Biochemist: The target is superoxide dismutase from Hyphomicrobiales: MQILAIMTGADGRTEPDFLPYQMEEERTVWRHWKGGLLRQMWFRTDRLGAIFILEAESLEAVERILPEFPMIRDGLLVADLIPLRNFDGLEALFADPWIAR

The starting nanobody, numbered sequentially along its chain, is: QVQLVESGGGLVQAGGSLRLSCAASGFSVQLSDGWWYRQAPGKEREWVAAISAVDGTTWYADSVKGRFTISRDNAKNTVYLQMNSLKPEDTAVYYCNVEVHGIYFPPVDYWGQGTQVTVSA

Modelled complex:
Amino acid sequence: MQILAIMTGADGRTEPDFLPYQMEEERTVWRHWKGGLLRQMWFRTDRLGAIFILEAESLEAVERILPEFPMIRDGLLVADLIPLRNFDGLEALFADPWIAR
Amino acid sequence: QVQLVESGGGLVQAGGSLRLSCAASGFSVQLSDGWWYRQAPGKEREWVAAISAVDGTTWYADSVKGRFTISRDNAKNTVYLQMNSLKPEDTAVYYCNVEVHGIYFPPVDYWGQGTQVTVSA
């Protein structure tokens, strides 16, 4: 299943706070990118942080993995997890009224 | 606290050598591209040398090729510029610039305050 992770820098944190953690954090991101958990990543433009699209078995599986990220572990980042499903809201535009009979 | 401190400048005779250091604190130079620039009085700042974070590849301006060498010592968290066969036209304030690449922010440039190099005839 896909899960949206909204990674937000904790209030009052700026990029210098993150820099001492950066080597281990990037190694953790790389490991999970290669392992298939991380599917897409973007910088946020509204504040320090990122958006991840994750591929995992469940929300619980992601919650067990997140503490491996040093910045999550030590409170520099907060993660909000939103499970997703495929968008199918436009299928009615393509329904054949003759079939619905 | 993020800081870049240049040192090693001074007065030297033509044909001599100097080694400039750019010591970083608050981040790792291993994750950063490094550059040296210089600015002579009344002139625009010009690029001198670069070193890549990815593979350590180096590049030089034509005016310094074969005489200057940029390097990085990750254990000392420092970028160096070795300047050999110095000429009076090398006289300038030399600036260290480091571009830090983060995973949660776009690349950020940090600059030192500069160190004076004066080459006398």
């Amino acid at each position: 299943m896909q899960i949206l992770a909204i990674m937000t820098g904790a209030d009052g944190r700026t990029e210098p706070d993150f820099l001492p953690y950066q080597m281990e954090e990037e190694r953790t991101v790389w490991r999970h990118w290669k392992g298939g958990l991380l599917r897409q990543m973007w910088f946020r433009t509204d504040r320090l942080g990122a958006i991840f699209i994750l591929e995992a078995e469940s929300l619980e599986a992601v919650e067990r993995i997140l503490p491996e990220f040093p910045m999550i572990r030590d409170g520099l980042l907060v993660a909000d997890l939103i499970p997703l499903r495929n968008f199918d809201g436009l299928e009615a535009l393509f329904a054949d009224p003759w079939i619905a009979r | 606290q993020v800081q870049l401190v240049e040192s090693g400048g001074g007065l030297v005779q033509a044909g001599g050598s100097l080694r400039l250091s750019c010591a970083a604190s608050g981040f790792s130079v291993q994750l950063s591209d490094g550059w040296w620039y210089r600015q002579a009085p009344g002139k625009e700042r010009e690029w001198v040398a670069a070193i890549s974070a990815v593979d350590g590849t180096t590049w030089y301006a034509d005016s310094v090729k074969g005489r200057f060498t940029i390097s990085r010592d990750n254990a000392k968290n420092t970028v160096y510029l070795q300047m050999n066969s110095l000429k009076p036209e090398d006289t300038a304030v030399y600036y260290c610039n480091v571009e830090v690449h983060g995973i949660y922010f776009p690349p950020v440039d940090y600059w030192g305050q500069g160190t004076q190099v004066t080459v006398s005839a």

Structural biologist: Every structure and outcome here is computed, not measured.

Biochemist: Does the G26I mutant lose affinity for the target?

Structural biologist: No, predicted affinity is about the same. In CDR1, Gly26 only grazes the target's Leu19 and Pro20. Isoleucine rests against Pro16 and Leu19, but the binder's Val2 loses Pro16 and its Tyr104 loses Phe18, so the trades may cancel. The starting design remains the incumbent, our best so far.

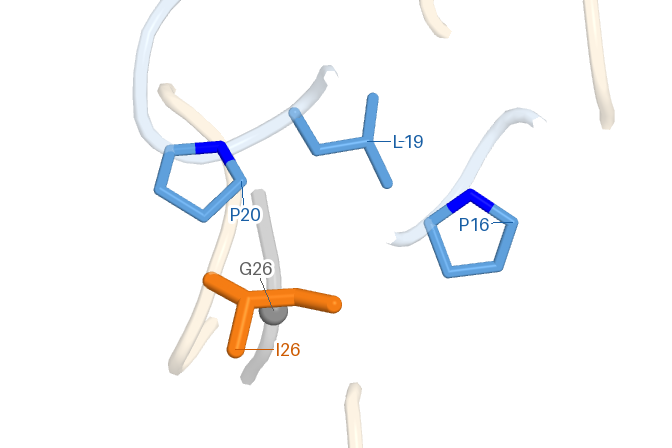
G26I with the target's Pro16, Leu19 and Pro20; close-ups show old side chains gray, new ones orange and target residues blue. In every panel, a dashed line is a polar contact in that particular model; some don't hold up in repeat predictions, and the text doesn't count them.

Biochemist: Would G26R tighten or loosen the grip?

Structural biologist: Neither, the prediction suggests. Arginine lies against the target's Pro20 without forming a salt bridge, and the binder's Tyr104 again loses Phe18. This position seems tolerant but unrewarding, and glycine stays.

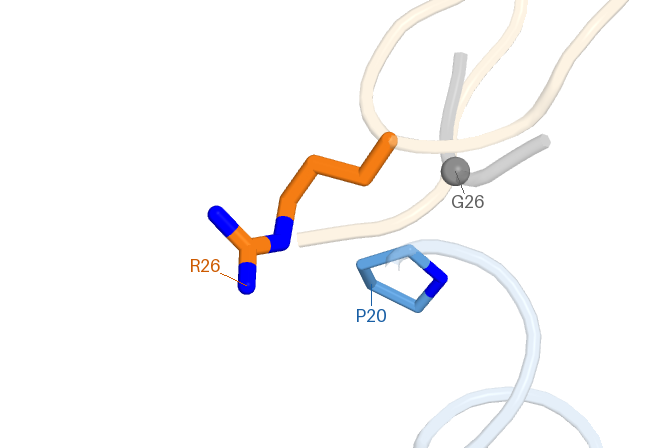
G26R beside the target's Pro20.

Biochemist: How does F105M fare against the incumbent?

Structural biologist: It is predicted to fare worse. Phe105, in CDR3, sits against the target's Glu15 and Leu19, whereas the mutant has no reliable placement. Methionine is hydrophobic too, but its flexible chain may be a poor substitute for a rigid, flat ring.

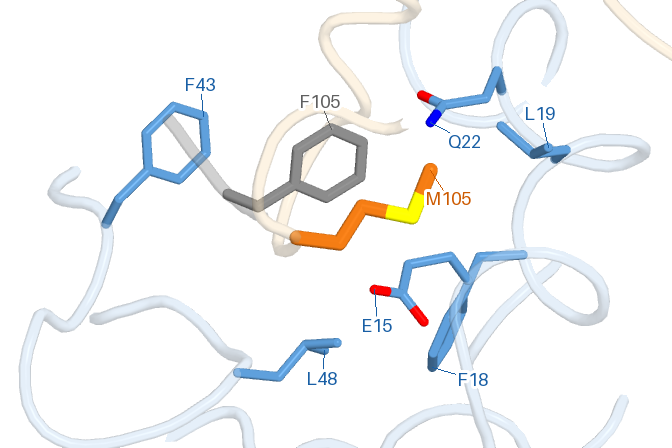
F105M amid the target's Glu15, Phe18, Leu19 and Leu48.

Biochemist: What happens to binding with S28D and S32A together?

Structural biologist: It goes up in the prediction. Neither CDR1 serine has a steady target contact; Asp28 just brushes the target's Met23, and Ala32 still has none. In CDR3, Val100 gains the target's Leu19, and Ile103 gains packing and a backbone hydrogen bond with Gln22, although Tyr104 loses Phe18. The loops may settle differently, but neither change can be credited alone. This is the new incumbent.

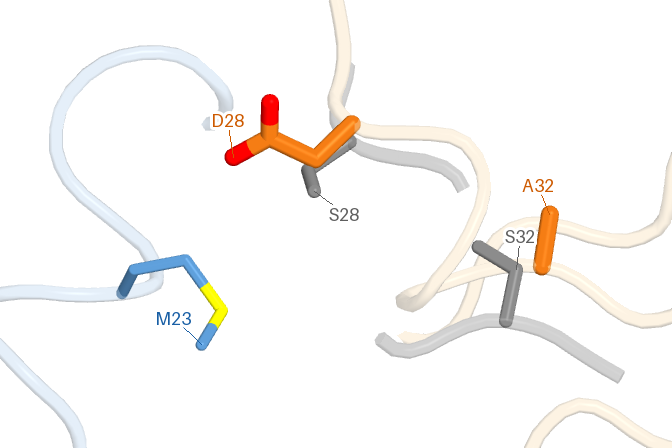
S28D and S32A, with the target's Met23.

Biochemist: Is F27W worth making?

Structural biologist: Probably not; binding is predicted to fall sharply. Phe27 in CDR1 makes a hydrophobic contact with the target's Leu19. With tryptophan the model cannot place the binder confidently, perhaps because the larger ring does not fit.

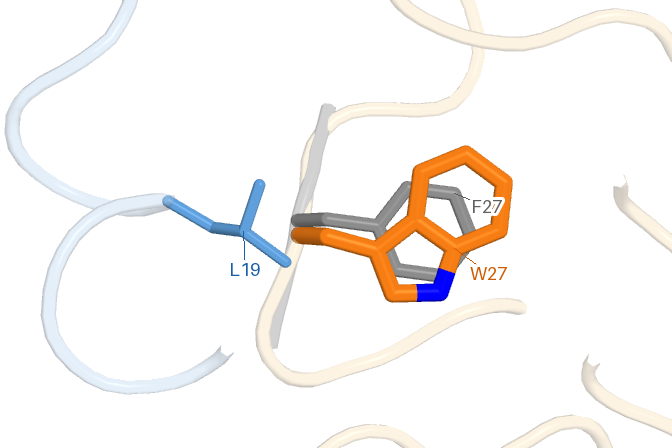
F27W laid onto the earlier design's pose, beside the target's Leu19.

Biochemist: Does F105G cost affinity?

Structural biologist: Yes, a great deal of predicted affinity. In the incumbent, Phe105 touches the target's Glu15, Leu19 and Leu48, while the mutant's binding mode is uncertain. Glycine removes the whole side chain and probably makes the loop floppier too.

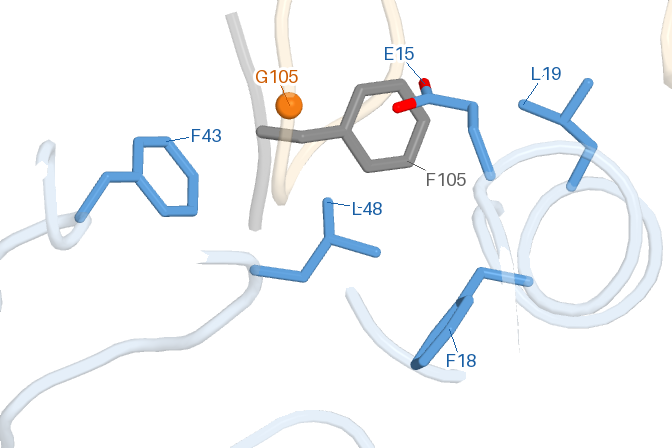
F105G with the target's Glu15, Leu19 and Leu48.

Biochemist: Would G26W with Y104V tighten or loosen the hold?

Structural biologist: Loosen it greatly, by prediction, with no dependable pose. Gly26 hardly meets the target, but Tyr104 in CDR3 nestles among its Glu25, Gly49, Ala50, Phe52, Met71 and Leu77. It also hydrogen-bonds to Glu25 and, backbone to backbone, to Gly49. Valine lacks that reach, making it the likelier culprit, though tryptophan's part cannot be separated.

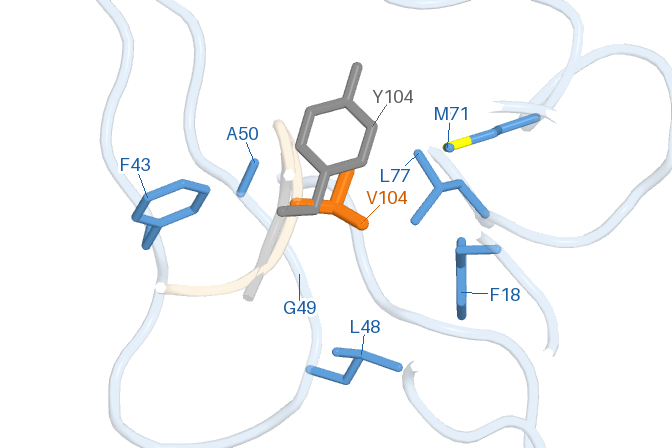
Y104V among the target's Gly49, Ala50, Met71 and Leu77.

Biochemist: How does F27V with Y104N compare?

Structural biologist: It is predicted to fare far worse, and its placement is unresolved. Valine shrinks the side chain that meets the target's Leu19, while asparagine puts a short polar group where tyrosine fills a largely hydrophobic pocket. Either could be responsible.

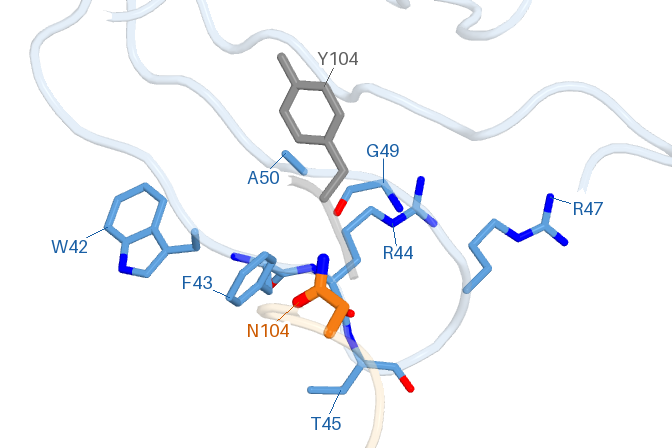
Y104N laid onto the earlier design's pose, near the target's Phe43, Gly49 and Ala50.

Biochemist: What does I103K do to binding?

Structural biologist: It is expected to go down. Ile103 lies against the target's Gln22, Glu25, Glu26 and Val29. The glutamates might seem to invite lysine, but no trustworthy pose emerges. I infer that nonpolar packing matters more here than opposite charge.

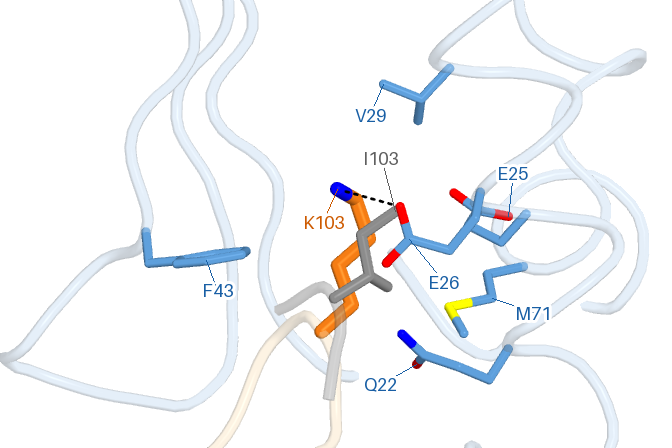
I103K with the target's Gln22, Glu25, Glu26 and Val29.

Biochemist: What about H101Y with G102W? Worth it?

Structural biologist: Probably not; a large drop in binding is predicted. In the incumbent, both CDR3 residues skim the target's Gln22, and Gly102 also skims Phe43. The mutant finds no convincing position. Two larger rings may crowd the loop, but their effects are entangled.

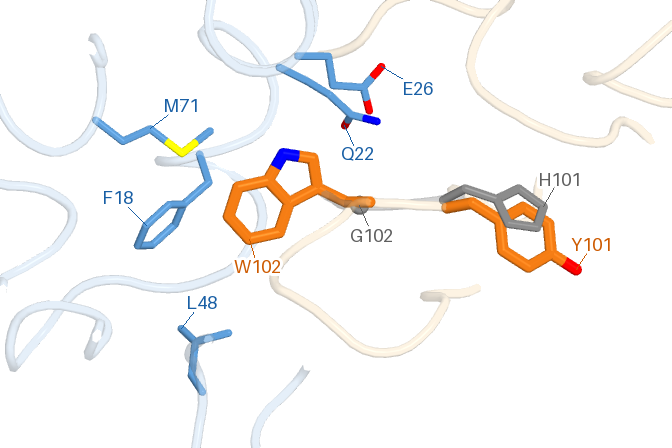
H101Y and G102W near the target's Phe18, Gln22 and Glu26.

Biochemist: Does I103S lose affinity?

Structural biologist: Yes, predicted affinity falls, and the pose becomes doubtful. Serine could in principle keep the backbone hydrogen bond to the target's Gln22, but offers little surface to Glu25, Glu26 and Val29. Like lysine, it suggests a need for hydrophobic bulk.

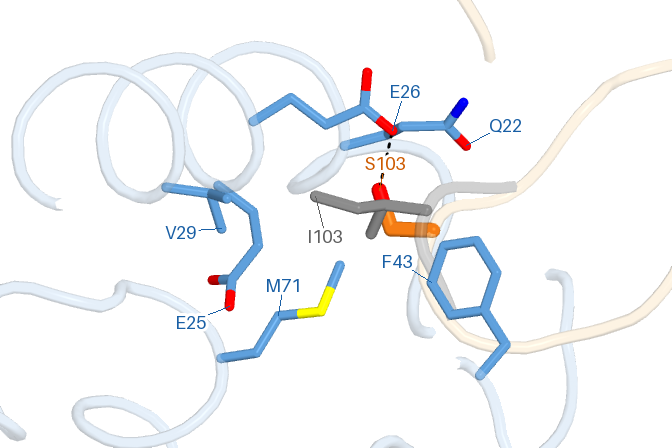
I103S with the target's Gln22, Glu25, Glu26 and Val29.

Biochemist: Would F105K make the grip tighter or looser?

Structural biologist: Much looser, in the model. Lysine might pair with the target's Glu15, but it gives up the ring that also meets Leu19 and Leu48, and no credible arrangement results. A charge probably suits those leucines poorly.

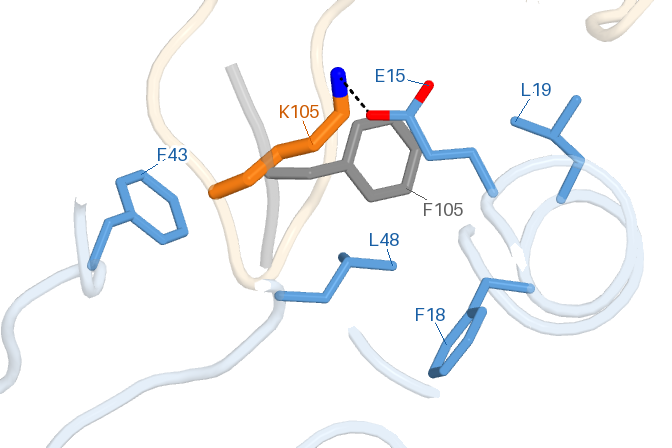
F105K near the target's Glu15, Leu19 and Leu48.

Biochemist: How does G102P fare against the incumbent?

Structural biologist: It is predicted to fare better. Glycine has only glancing contact with the target's Gln22 and Phe43, whereas proline presses against Glu15 and Leu19. The binder's Ile103 trades Glu25, Glu26 and Val29 for Phe43, and Tyr104 gains Phe18 and Phe43. Proline restricts the backbone, so it may hold CDR3 in a shape that fits these aromatics. This becomes the incumbent.

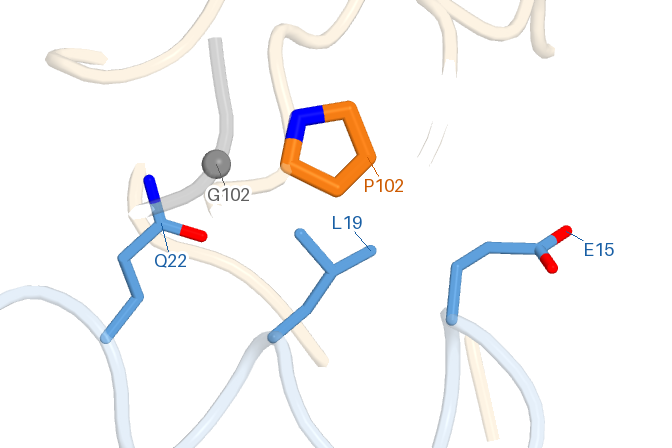
G102P with the target's Glu15, Leu19 and Gln22.

Biochemist: What happens to binding with I103L?

Structural biologist: The computed binding goes up. Leucine keeps the backbone hydrogen bond to the target's Gln22 and the packing with Gln22 and Phe43, while exchanging Met71 for Glu26. It is just as hydrophobic but branches farther from the backbone, which may suit this spot better. It is carried forward.

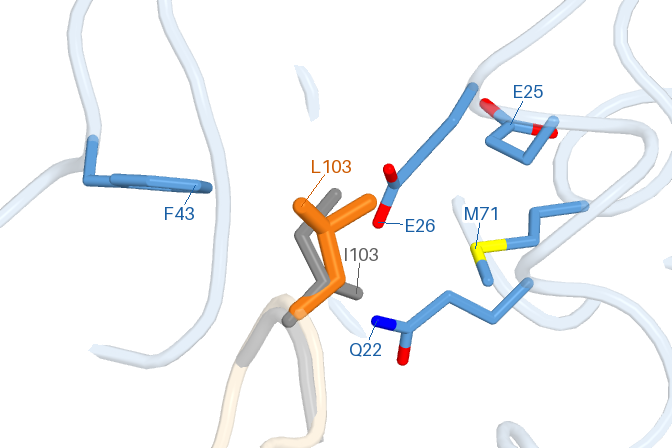
I103L among the target's Gln22, Glu26, Phe43 and Met71.

Biochemist: Is L31R worth it?

Structural biologist: Probably not; binding is predicted to drop steeply. Leu31 in CDR1 rests on the target's Gln22 and Met23. Arginine keeps Met23 and forms a salt bridge with Glu26, but loses Gln22, and the binder's Tyr110 loses its hydrogen bond to Glu15. The salt bridge apparently cannot compensate, perhaps because charges pay a price for shedding water.

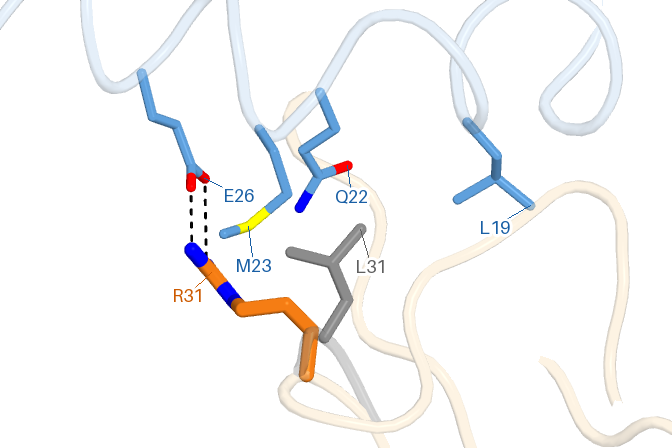
L31R with the target's Gln22, Met23 and Glu26.

Biochemist: Does P102N with F105L give up affinity?

Structural biologist: Yes, the predicted loss is large, with no settled pose. Pro102 meets the target's Glu15 and Leu19, and Phe105 now covers Thr14, Glu15, Phe18 and Leu48. The mutant sacrifices both the backbone restraint and the aromatic ring, so I cannot apportion the blame.

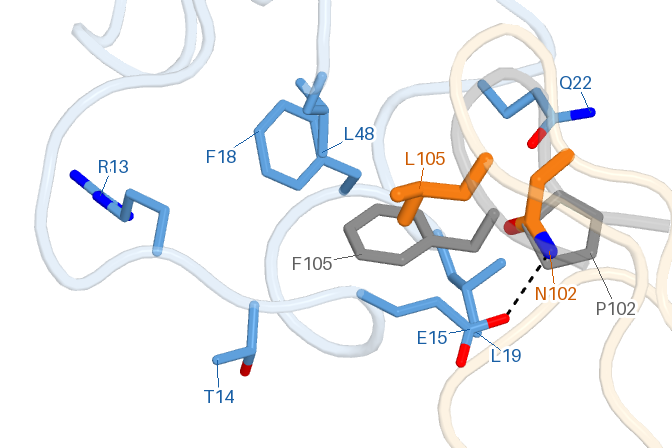
P102N and F105L near the target's Thr14, Glu15, Phe18, Leu19 and Leu48.

Biochemist: Would F105R tighten or loosen things?

Structural biologist: Loosen them greatly, according to the prediction, which cannot locate the binder with confidence. Arginine has a flat tip, but is charged and flexible, so it probably cannot replace phenylalanine against the target's Phe18 and Leu48, even with Glu15 nearby.

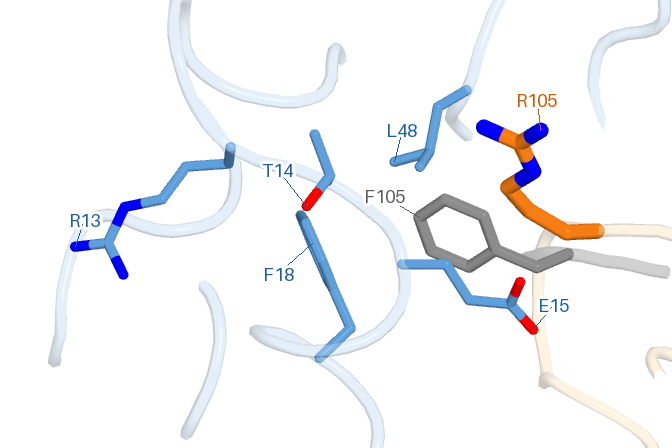
F105R near the target's Thr14, Glu15, Phe18 and Leu48.

Biochemist: How does L31I compare with the incumbent?

Structural biologist: About equally, by prediction. Isoleucine preserves the contacts with the target's Gln22 and Met23, though the binder's Val2 loses Pro16 and its Tyr110 loses Leu19. A similarly sized hydrophobic residue seems acceptable here. Leucine stays.

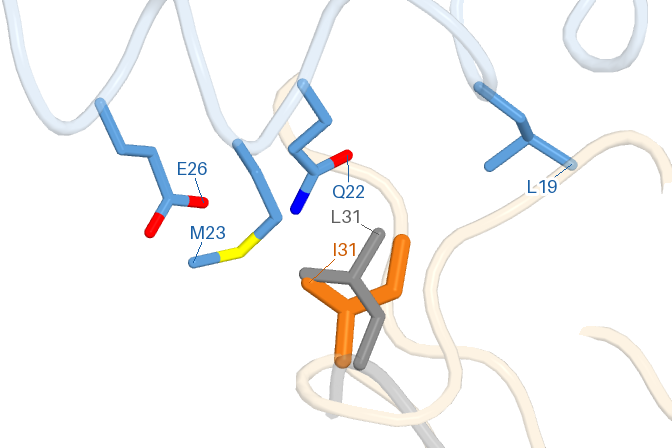
L31I with the target's Gln22 and Met23.

Biochemist: What happens to binding with F27Y and L31V?

Structural biologist: It is predicted to go down sharply, leaving the pose unclear. Tyrosine adds a hydroxyl to the ring beside the target's Leu19, while valine shortens the side chain reaching Gln22 and Met23. Both changes are conservative, and the contacts do not reveal which matters.

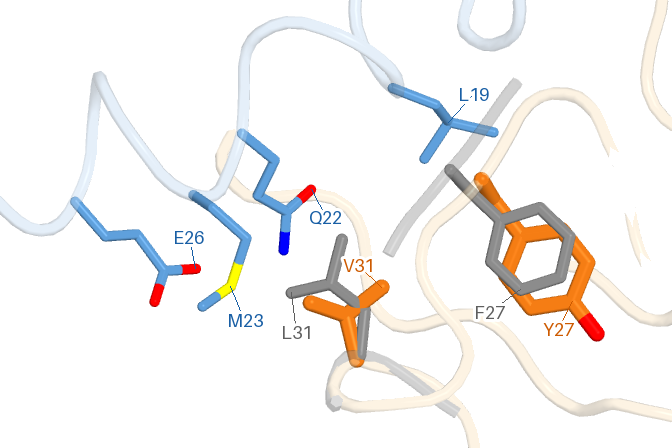
F27Y and L31V near the target's Leu19, Gln22 and Met23.

Biochemist: Which design is best overall?

Structural biologist: The one carrying S28D, S32A, G102P and I103L. It is predicted to bind far better than the start, with moderate confidence in its interface. Its sequence is: QVQLVESGGGLVQAGGSLRLSCAASGFDVQLADGWWYRQAPGKEREWVAAISAVDGTTWYADSVKGRFTISRDNAKNTVYLQMNSLKPEDTAVYYCNVEVHPLYFPPVDYWGQGTQVTVSA

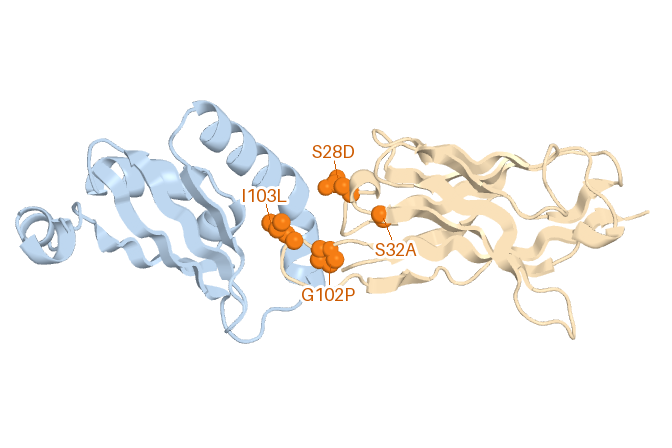
The final complex, with the target pale blue, the binder pale orange and side chains that differ from the start as orange spheres.

Biochemist: So what does this target want from a binder?

Structural biologist: The predictions favor hydrophobic side chains fitted against its helical stretch from Glu15 to Glu26 and the neighboring strands. In CDR3, they favor rigid Pro102 against the target's Glu15 and Leu19, Leu103 against Gln22 and Phe43, and aromatic Phe105 against Phe18 and Leu48. Tyr104 reaches toward Met71 and Leu77 and looks central, though it was only replaced alongside other changes. The backbones of binder residues 101 and 103 hydrogen-bond to the target's Gln22.

In CDR1, they favor Phe27 on the target's Leu19, leucine or isoleucine at 31 on Gln22 and Met23, and Asp28 with Ala32 as a pair. Position 26 tolerates isoleucine or arginine without gain. The predictions argue against tryptophan at 27, shrinking 103 or 105, and putting positive charges at 31, 103 or 105, however inviting the target's glutamates look.